Side-chain changes in a minibinder against a thioredoxin-like fold protein

The target is a thioredoxin-like fold domain-containing protein from Actinomycetota.

Target sequence: MTSGSGDLGSAPLPPLCTDDHVRGPATGSAVIEYADFECPFCAALHLRLKDRPLHVAFRHFPVRSSHPRAWAAACAAEAAALQGKFWEMHDSLFGDQGRLEDPHLWARAAALGIDLERFDSDRRSDAVSERVRRDFQAGVRAGVVTTPTLFADAQMHAGRIDSATLDALALAERTAR

Starting binder sequence: MRESFAEVADRIRRRLLRNPARARRGLAVLREMVKLGMLSPALLAHFERELAKLPDGDDDDAR

Folding the sequences together gives this model.
């Protein structure tokens, strides 16, 4: 059995899973992001990632003592995912981090045209909360202690992840093949 | 065999002892682990007492 010890600076890239939420070019290098929808640094990274040719997998790492609505926002994104709208909800949540209460989550779902009764049931379901818990558990095992954290090309990048870092990751991933 | 979550939490504690500027963020993660049933409240309380001897957050008068 492969050991998944996620020490900083030496951990191999965690593997992509078939049920990861991925976007970006399939030919781009894989980047795994652990993030929290209430974290301002995660919203900043979201804007920087949108413009780059990286194949990004998003994983939840909500920390409720710091971000009281982060868990509920993660569950809303997973509920939207069950109706094929993960990335649309993801972008909506990062676009306005000040409005994460239940009526705001309903309004976002309505704007995306998804079934609201199903959305409301799913975001409270055990299946959705288990997915969020699974992502958090994998994150702590991989060594995540702050958000955002990116794993790319056998390296862990945490906290300040600026444009120069992302440009280097895009170039390194292409040349490392 | 995989690390237990108690061993993961202890690894976090050891990093915080070596880098106290991150104590607030590390404690927040440990608290989330308790909420999820990954770590006992008694073990967290023990870690909190040890970590309370460290300097507080890096946004205070941290120099």
């Amino acid at each position: 059995m492969t050991s998944g010890s996620g020490d900083l600076g030496s951990a191999p890239l965690p593997p992509l899973c078939t049920d990861d939420h991925v976007r970006g070019p399939a030919t781009g290098s894989a980047v795994i992001e652990y993030a929290d929808f209430e974290c301002p640094f995660c919203a900043a990274l979201h804007l920087r990632l949108k413009d780059r040719p990286l194949h990004v997998a998003f994983r939840h790492f909500p920390v409720r003592s710091s971000h009281p609505r982060a868990w509920a926002a993660a569950c809303a994104a997973e509920a939207a995912a069950l109706q094929g709208k993960f990335w649309e909800m993801h972008d909506s949540l990062f676009g306005d981090q000040g409005r994460l209460e239940d009526p705001h989550l309903w309004a976002r779902a309505a704007a995306l045209g998804i079934d609201l009764e199903r959305f409301d049931s799913d975001r409270r379901s055990d299946a959705v909360s288990e997915r969020v818990r699974r992502d958090f558990q994998a994150g702590v095992r991989a060594g995540v202690v702050t958000t955002p954290t990116l794993f790319a090309d056998a390296q862990m990048h945490a906290g300040r992840i600026d444009s120069a870092t992302l440009d280097a990751l895009a170039l390194a991933e292409r040349t490392a093949r | 065999m995989r690390e237990s979550f108690a061993e993961v939490a202890d690894r976090i504690r050891r990093r915080l002892l070596r880098n106290p500027a991150r104590a607030r963020r590390g404690l927040a993660v440990l608290r989330e682990m308790v909420k999820l049933g990954m770590l006992s409240p008694a073990l967290l309380a023990h870690f909190e007492r040890e970590l309370a001897k460290l300097p507080d957050g890096d946004d205070d008068d941290a120099r």

All structures, and every gain or loss in binding, are computational predictions that no measurement has confirmed.

The first design changes the binder's glutamate 32 to lysine and lysine 35 to glutamate, and is predicted to be very harmful. In the starting design, which serves as the template, both lie on the second helix. Glu32 forms a salt bridge with target Arg64, hydrogen bonds to its backbone and rests against target Val63 and Phe136, while Lys35 leans on Arg64. The variant cannot be placed reliably on the target. Losing the salt bridge is a plausible cause, although the two changes are not separated.

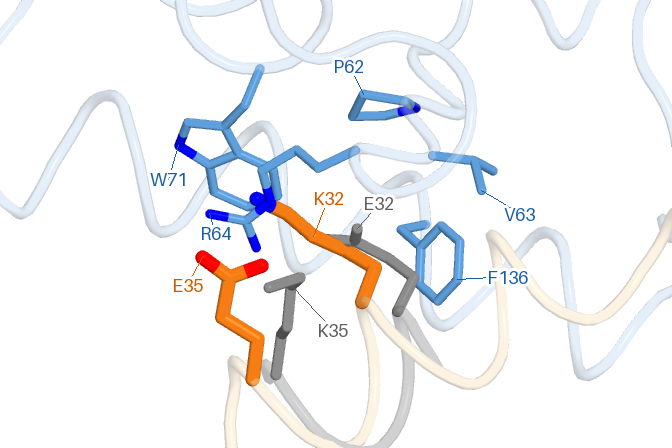
Glutamate 32 to lysine and lysine 35 to glutamate, overlaid on the template's pose near target Arg64, with old side chains gray, new ones orange and target residues blue. These views use one predicted model apiece and draw its polar contacts as dashes; the discussion ignores those that don't recur across predictions.

Changing phenylalanine 5 to isoleucine, on the binder's first helix, is computed to be strongly unfavorable. Phe5 lies across Gln137, Val140 and Arg141 of a target helix, whereas Ile5 only grazes Arg141. A short, branched side chain apparently cannot cover the same surface as the ring.

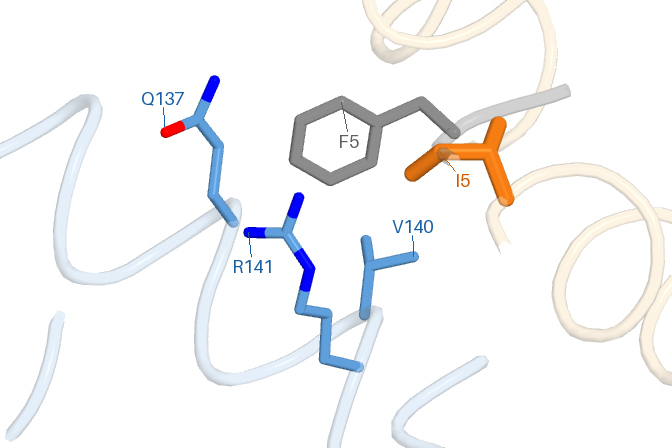
Phenylalanine 5 to isoleucine, with target Gln137, Val140 and Arg141.

A design combining phenylalanine 5 to leucine with methionine 38 to lysine is predicted to be very harmful. Met38, in the loop after the binder's second helix, contacts target Phe136 and Gln137. No dependable bound structure emerges. Removing the ring and bringing a charge toward Phe136 could each contribute.

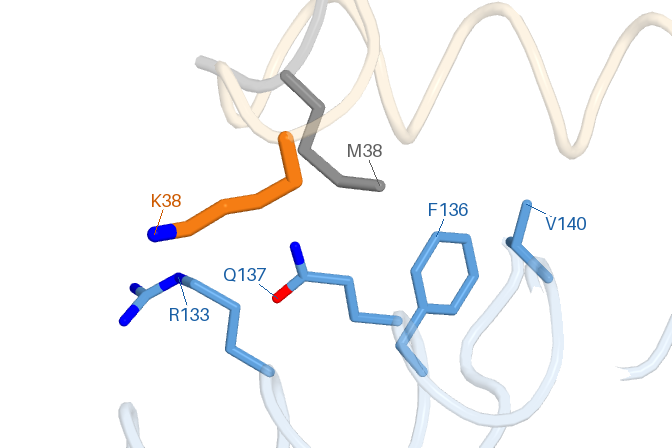
Methionine 38 to lysine, with target Arg133, Phe136, Gln137 and Val140.

Glutamate 32 to methionine is computed to be highly unfavorable, and the binder's position becomes uncertain. Methionine has the length to fill a similar space but cannot form the salt bridge with target Arg64, suggesting that nonpolar contact is a poor substitute for the carboxylate.

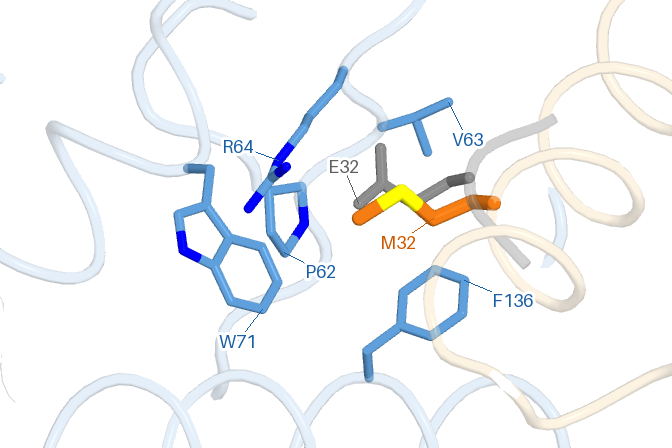
Glutamate 32 to methionine, with target Val63, Arg64, Trp71 and Phe136.

Large harm is predicted for arginine 31 to threonine together with glutamate 32 to valine. Binder Arg31, on the second helix, has no consistent target contact, while valine lacks both the reach and the charge that Glu32 offers target Arg64. The complex is not modelled reliably. Position 32 is the likelier cause, though both new residues are also less suited to a helix.

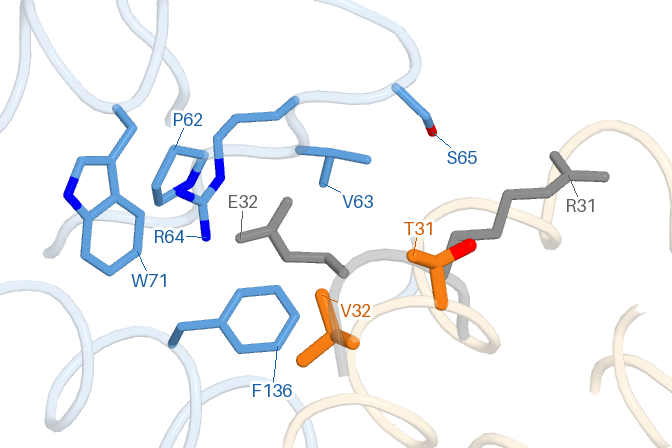
Arginine 31 to threonine and glutamate 32 to valine, overlaid on the template's pose near target Val63, Arg64 and Ser65.

Valine 29 to glutamate is computed to be strongly unfavorable. From the binder's second helix, Val29 sits against target Phe61 and Val145, and the variant has no well-defined placement. A carboxylate between these nonpolar groups would probably lose its water without gaining a partner.

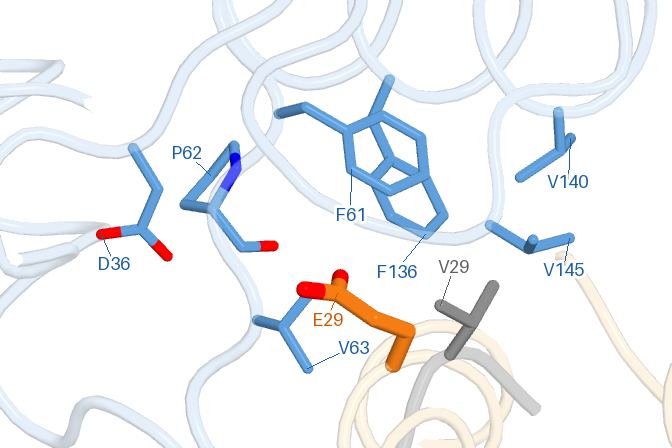
Valine 29 to glutamate, overlaid on the template's pose near target Phe61, Phe136 and Val145.

Replacing glutamate 32 with arginine is predicted to be very harmful, again leaving the binding arrangement unresolved. The change removes the salt bridge and presents a positive charge to target Arg64. Since neutral methionine also fares badly, loss of the acid may be enough without any repulsion.

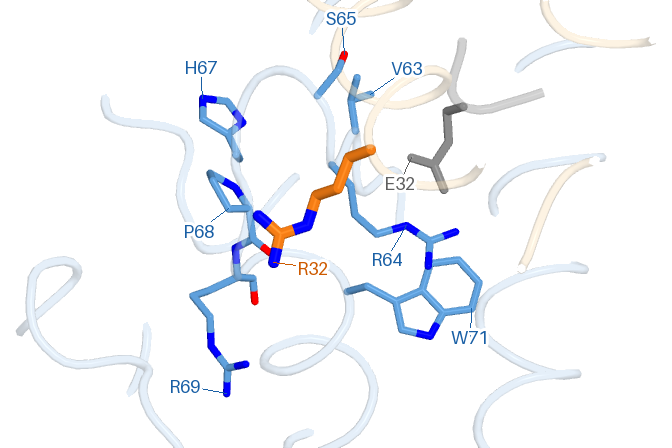
Glutamate 32 to arginine, overlaid on the template's pose near target Arg64, His67 and Trp71.

Phenylalanine 5 to glutamate is computed to be unfavorable. Glu5 hydrogen bonds to target Gln137 but gives up the ring's packing, and binder Arg2 no longer rests on target Arg141. The polar bond does not appear to repay the lost surface. The contacts do not explain why the penalty is smaller than with isoleucine.

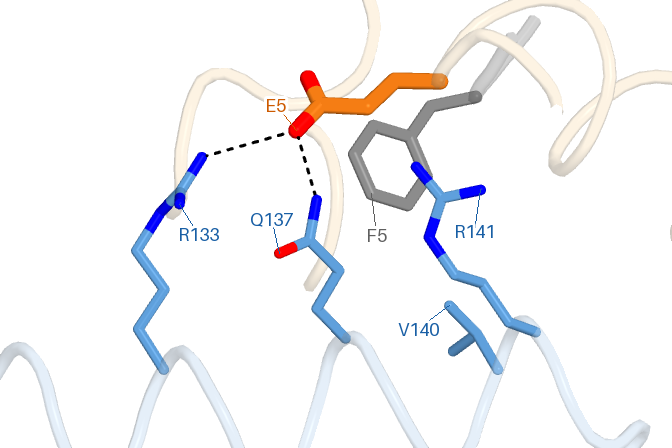
Phenylalanine 5 to glutamate, with target Gln137, Val140 and Arg141.

The design with arginine 22 to phenylalanine and methionine 38 to leucine is predicted to be helpful. Arg22, in the loop between the binder's helices, has no lasting target contact, whereas Phe22 brushes target Val145. Leu38 keeps methionine's contacts with target Phe136 and Gln137. A little more nonpolar contact or a less flexible side chain at position 38 may help, but neither change can be credited alone. Both are carried forward in the new template.

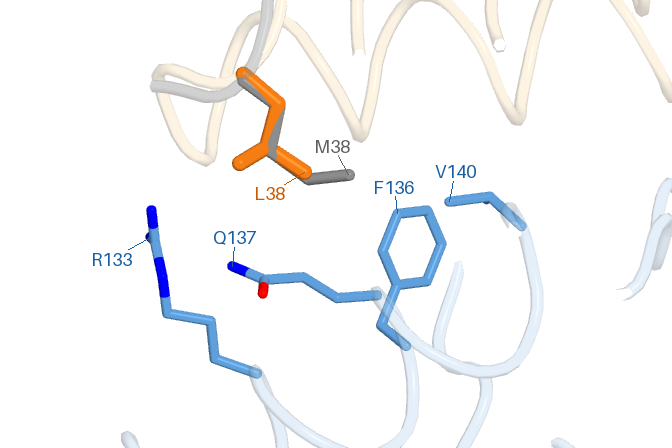
Methionine 38 to leucine, with target Arg133, Phe136, Gln137 and Val140.

Changing phenylalanine 22 to methionine and leucine 36 to tyrosine is computed to be unfavorable. Leu36, on the binder's second helix, rests on target Trp71 and Phe136, and its backbone hydrogen bonds to target Arg133. Tyr36 touches all three but loses that bond. Met22 fits more closely against target Val145 and Thr146, and binder Arg15 and Glu32 gain packing with target Met156 and Arg64, respectively. Added contacts thus do not ensure a better prediction. The larger ring may displace the backbone, although its effect is not isolated.

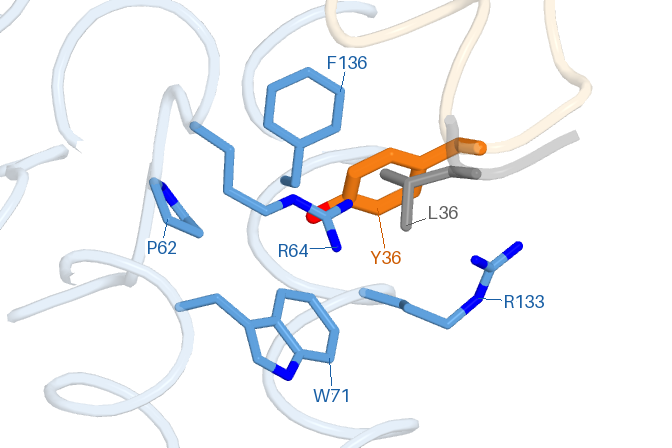
Leucine 36 to tyrosine, with target Trp71, Arg133 and Phe136.

Phenylalanine 5 to serine, paired with aspartate 59 to tryptophan, is predicted to be harmful. Ser5 only skims target Gln137 and Arg141 and loses Val140, which binder Ile12 now contacts. Position 59, in the binder's tail, makes no stable target contact with either side chain, so loss of the Phe5 ring is the more likely explanation.

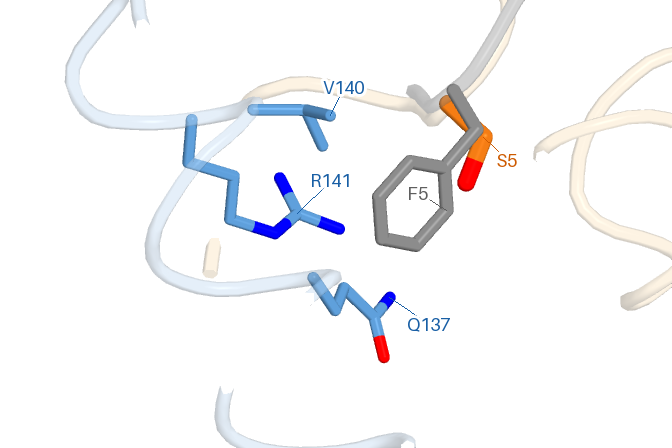
Phenylalanine 5 to serine, with target Gln137, Val140 and Arg141.

Methionine 33 to phenylalanine with arginine 63 to leucine is computed to be highly unfavorable. On the binder's second helix, Phe33 meets target Phe136 and Val140 just as Met33 does, but binder Leu38 loses contact with Phe136. At the binder's terminus, Leu63 removes a positive charge near target Arg160, which would not be expected to hurt. The rigid ring may crowd the interface, though the contacts do not account for so large a penalty.

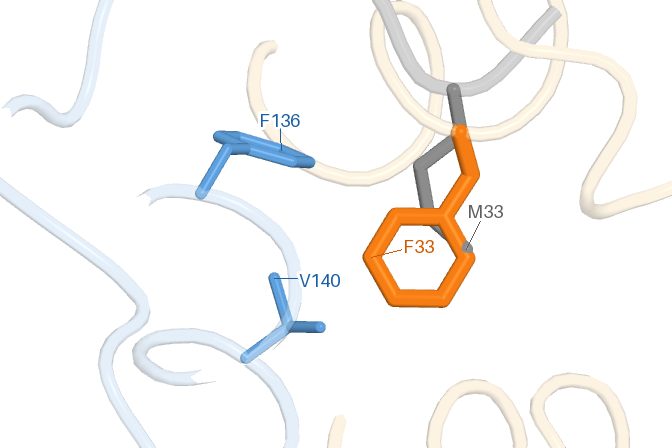
Methionine 33 to phenylalanine, with target Phe136 and Val140.

The combination of phenylalanine 5 to tyrosine and valine 29 to isoleucine is predicted to be harmful. Tyr5 retains the ring's contacts and adds a hydrogen bond to target Arg141, while Ile29 stays against target Phe61 and Val145. Binder Leu38 again loses target Phe136. Either enlargement might disturb a close fit, but the contacts give no clear cause.

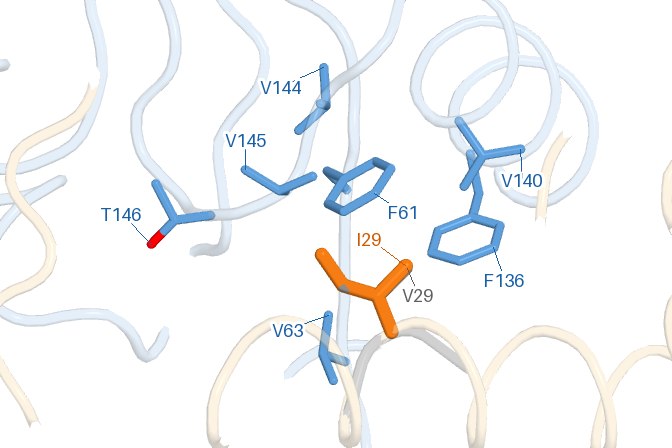
Valine 29 to isoleucine, with target Phe61, Phe136, Val140 and Val145.

Arginine 15 to valine, on the binder's first helix, is computed to be favorable. Arg15 hydrogen bonds to the backbone of target Gly143. Val15 gives this up and makes only light contact with target Leu8, while binder Phe22 gains contact with target Thr146. Removing a long, charged side chain may let the nearby binder loop settle against the target. This design becomes the template.

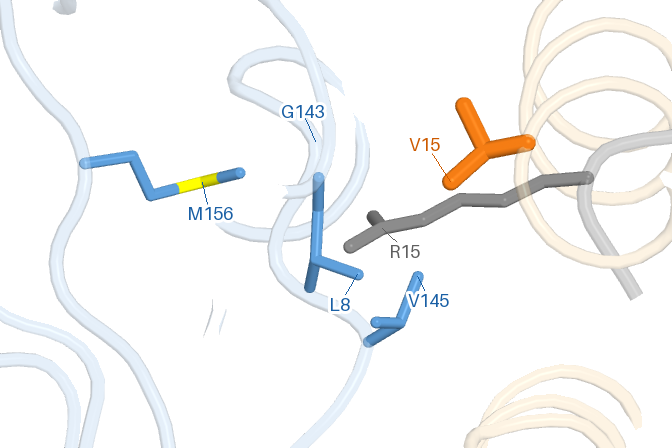
Arginine 15 to valine, with target Leu8, Gly143, Val145 and Met156.

Leucine 17 to valine is predicted to be harmless, with no clear gain. Neither side chain at this first-helix position engages the target consistently. Binder Phe22 loses its packing with target Val145, apparently at little cost, and the template keeps leucine.

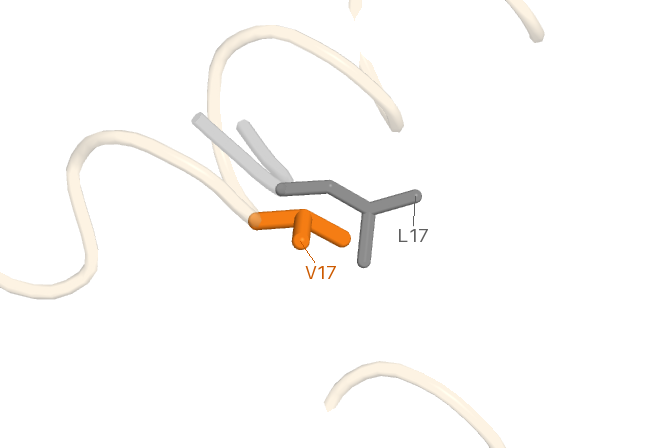
Leucine 17 to valine, with no target residue close enough to be drawn.

Aspartate 56 to proline is computed to be essentially neutral and is not carried forward. The position lies in the binder's tail and has no persistent target contact before or after, which probably explains why it tolerates losing a charge and stiffening the backbone.

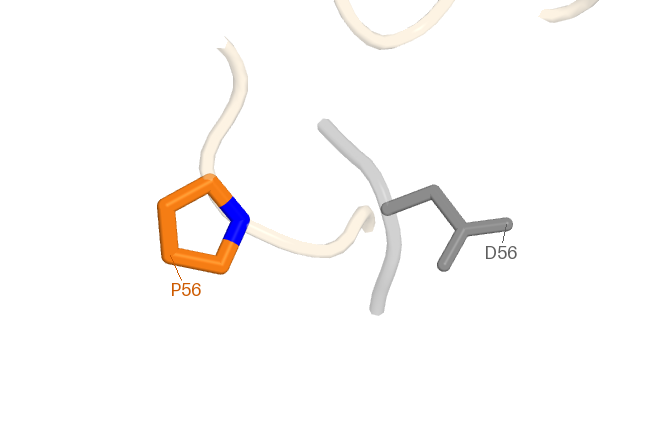
Aspartate 56 to proline, with the old binder overlaid on the new pose and no target residue close enough to be drawn.

Changing phenylalanine 22 to leucine and glutamate 32 to isoleucine is predicted to be very harmful. In the template, Phe22 covers target Val145 and Thr146, and Glu32 keeps both polar links to target Arg64 while touching target Phe136. The variant yields no trustworthy complex. This matches every other replacement of Glu32, although a contribution from Leu22 cannot be excluded.

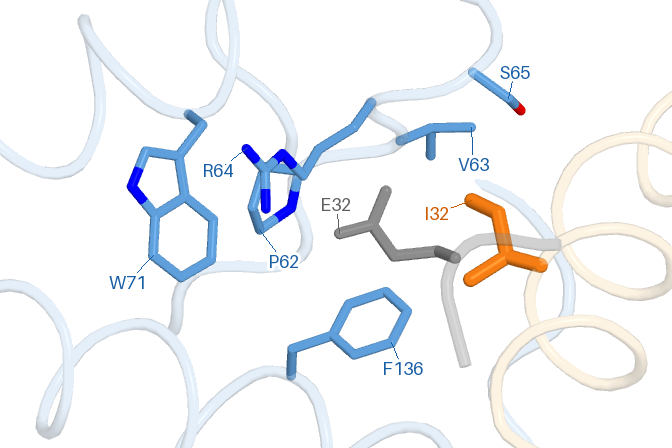
Glutamate 32 to isoleucine, with target Val63, Arg64, Trp71 and Phe136.

The best design carries three changes: arginine 15 to valine, arginine 22 to phenylalanine and methionine 38 to leucine. Together they are computed to be strongly favorable relative to the start, and the interface is modelled with confidence.

Final binder sequence: MRESFAEVADRIRRVLLRNPAFARRGLAVLREMVKLGLLSPALLAHFERELAKLPDGDDDDAR

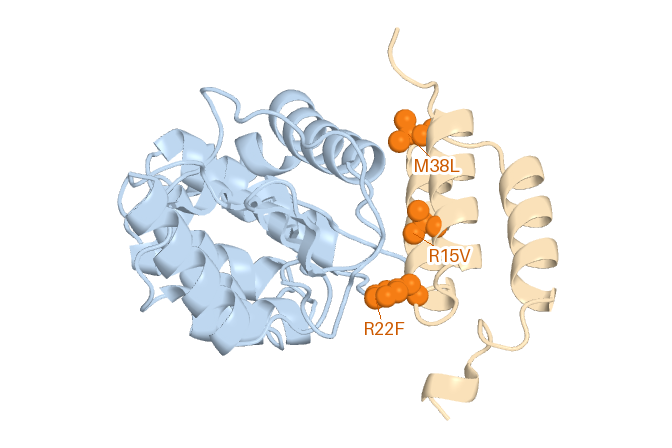
The whole final complex, with the target pale blue, the binder pale orange and side chains that differ from the start as orange spheres.

The predictions favor a binder that pairs one acidic anchor with closely fitted nonpolar side chains. Binder Glu32 supplies the anchor at target Arg64, and Phe5 covers target Gln137, Val140 and Arg141. Binder Val29, Met33 and Leu36 cover the surface formed by target Phe61, Trp71, Phe136, Val140 and Val145. At the edges, the predictions favor valine over arginine at binder position 15 and, as a pair, Phe22 against target Val145 and Thr146 with Leu38 against target Gln137. The changes to avoid are neutral or basic residues at binder position 32, loss of the ring at position 5 and a negative charge at position 29. Larger side chains at 29, 33 and 36 are also disfavored, though only in designs carrying a second change, while positions 17 and 56 tolerate the substitutions tried.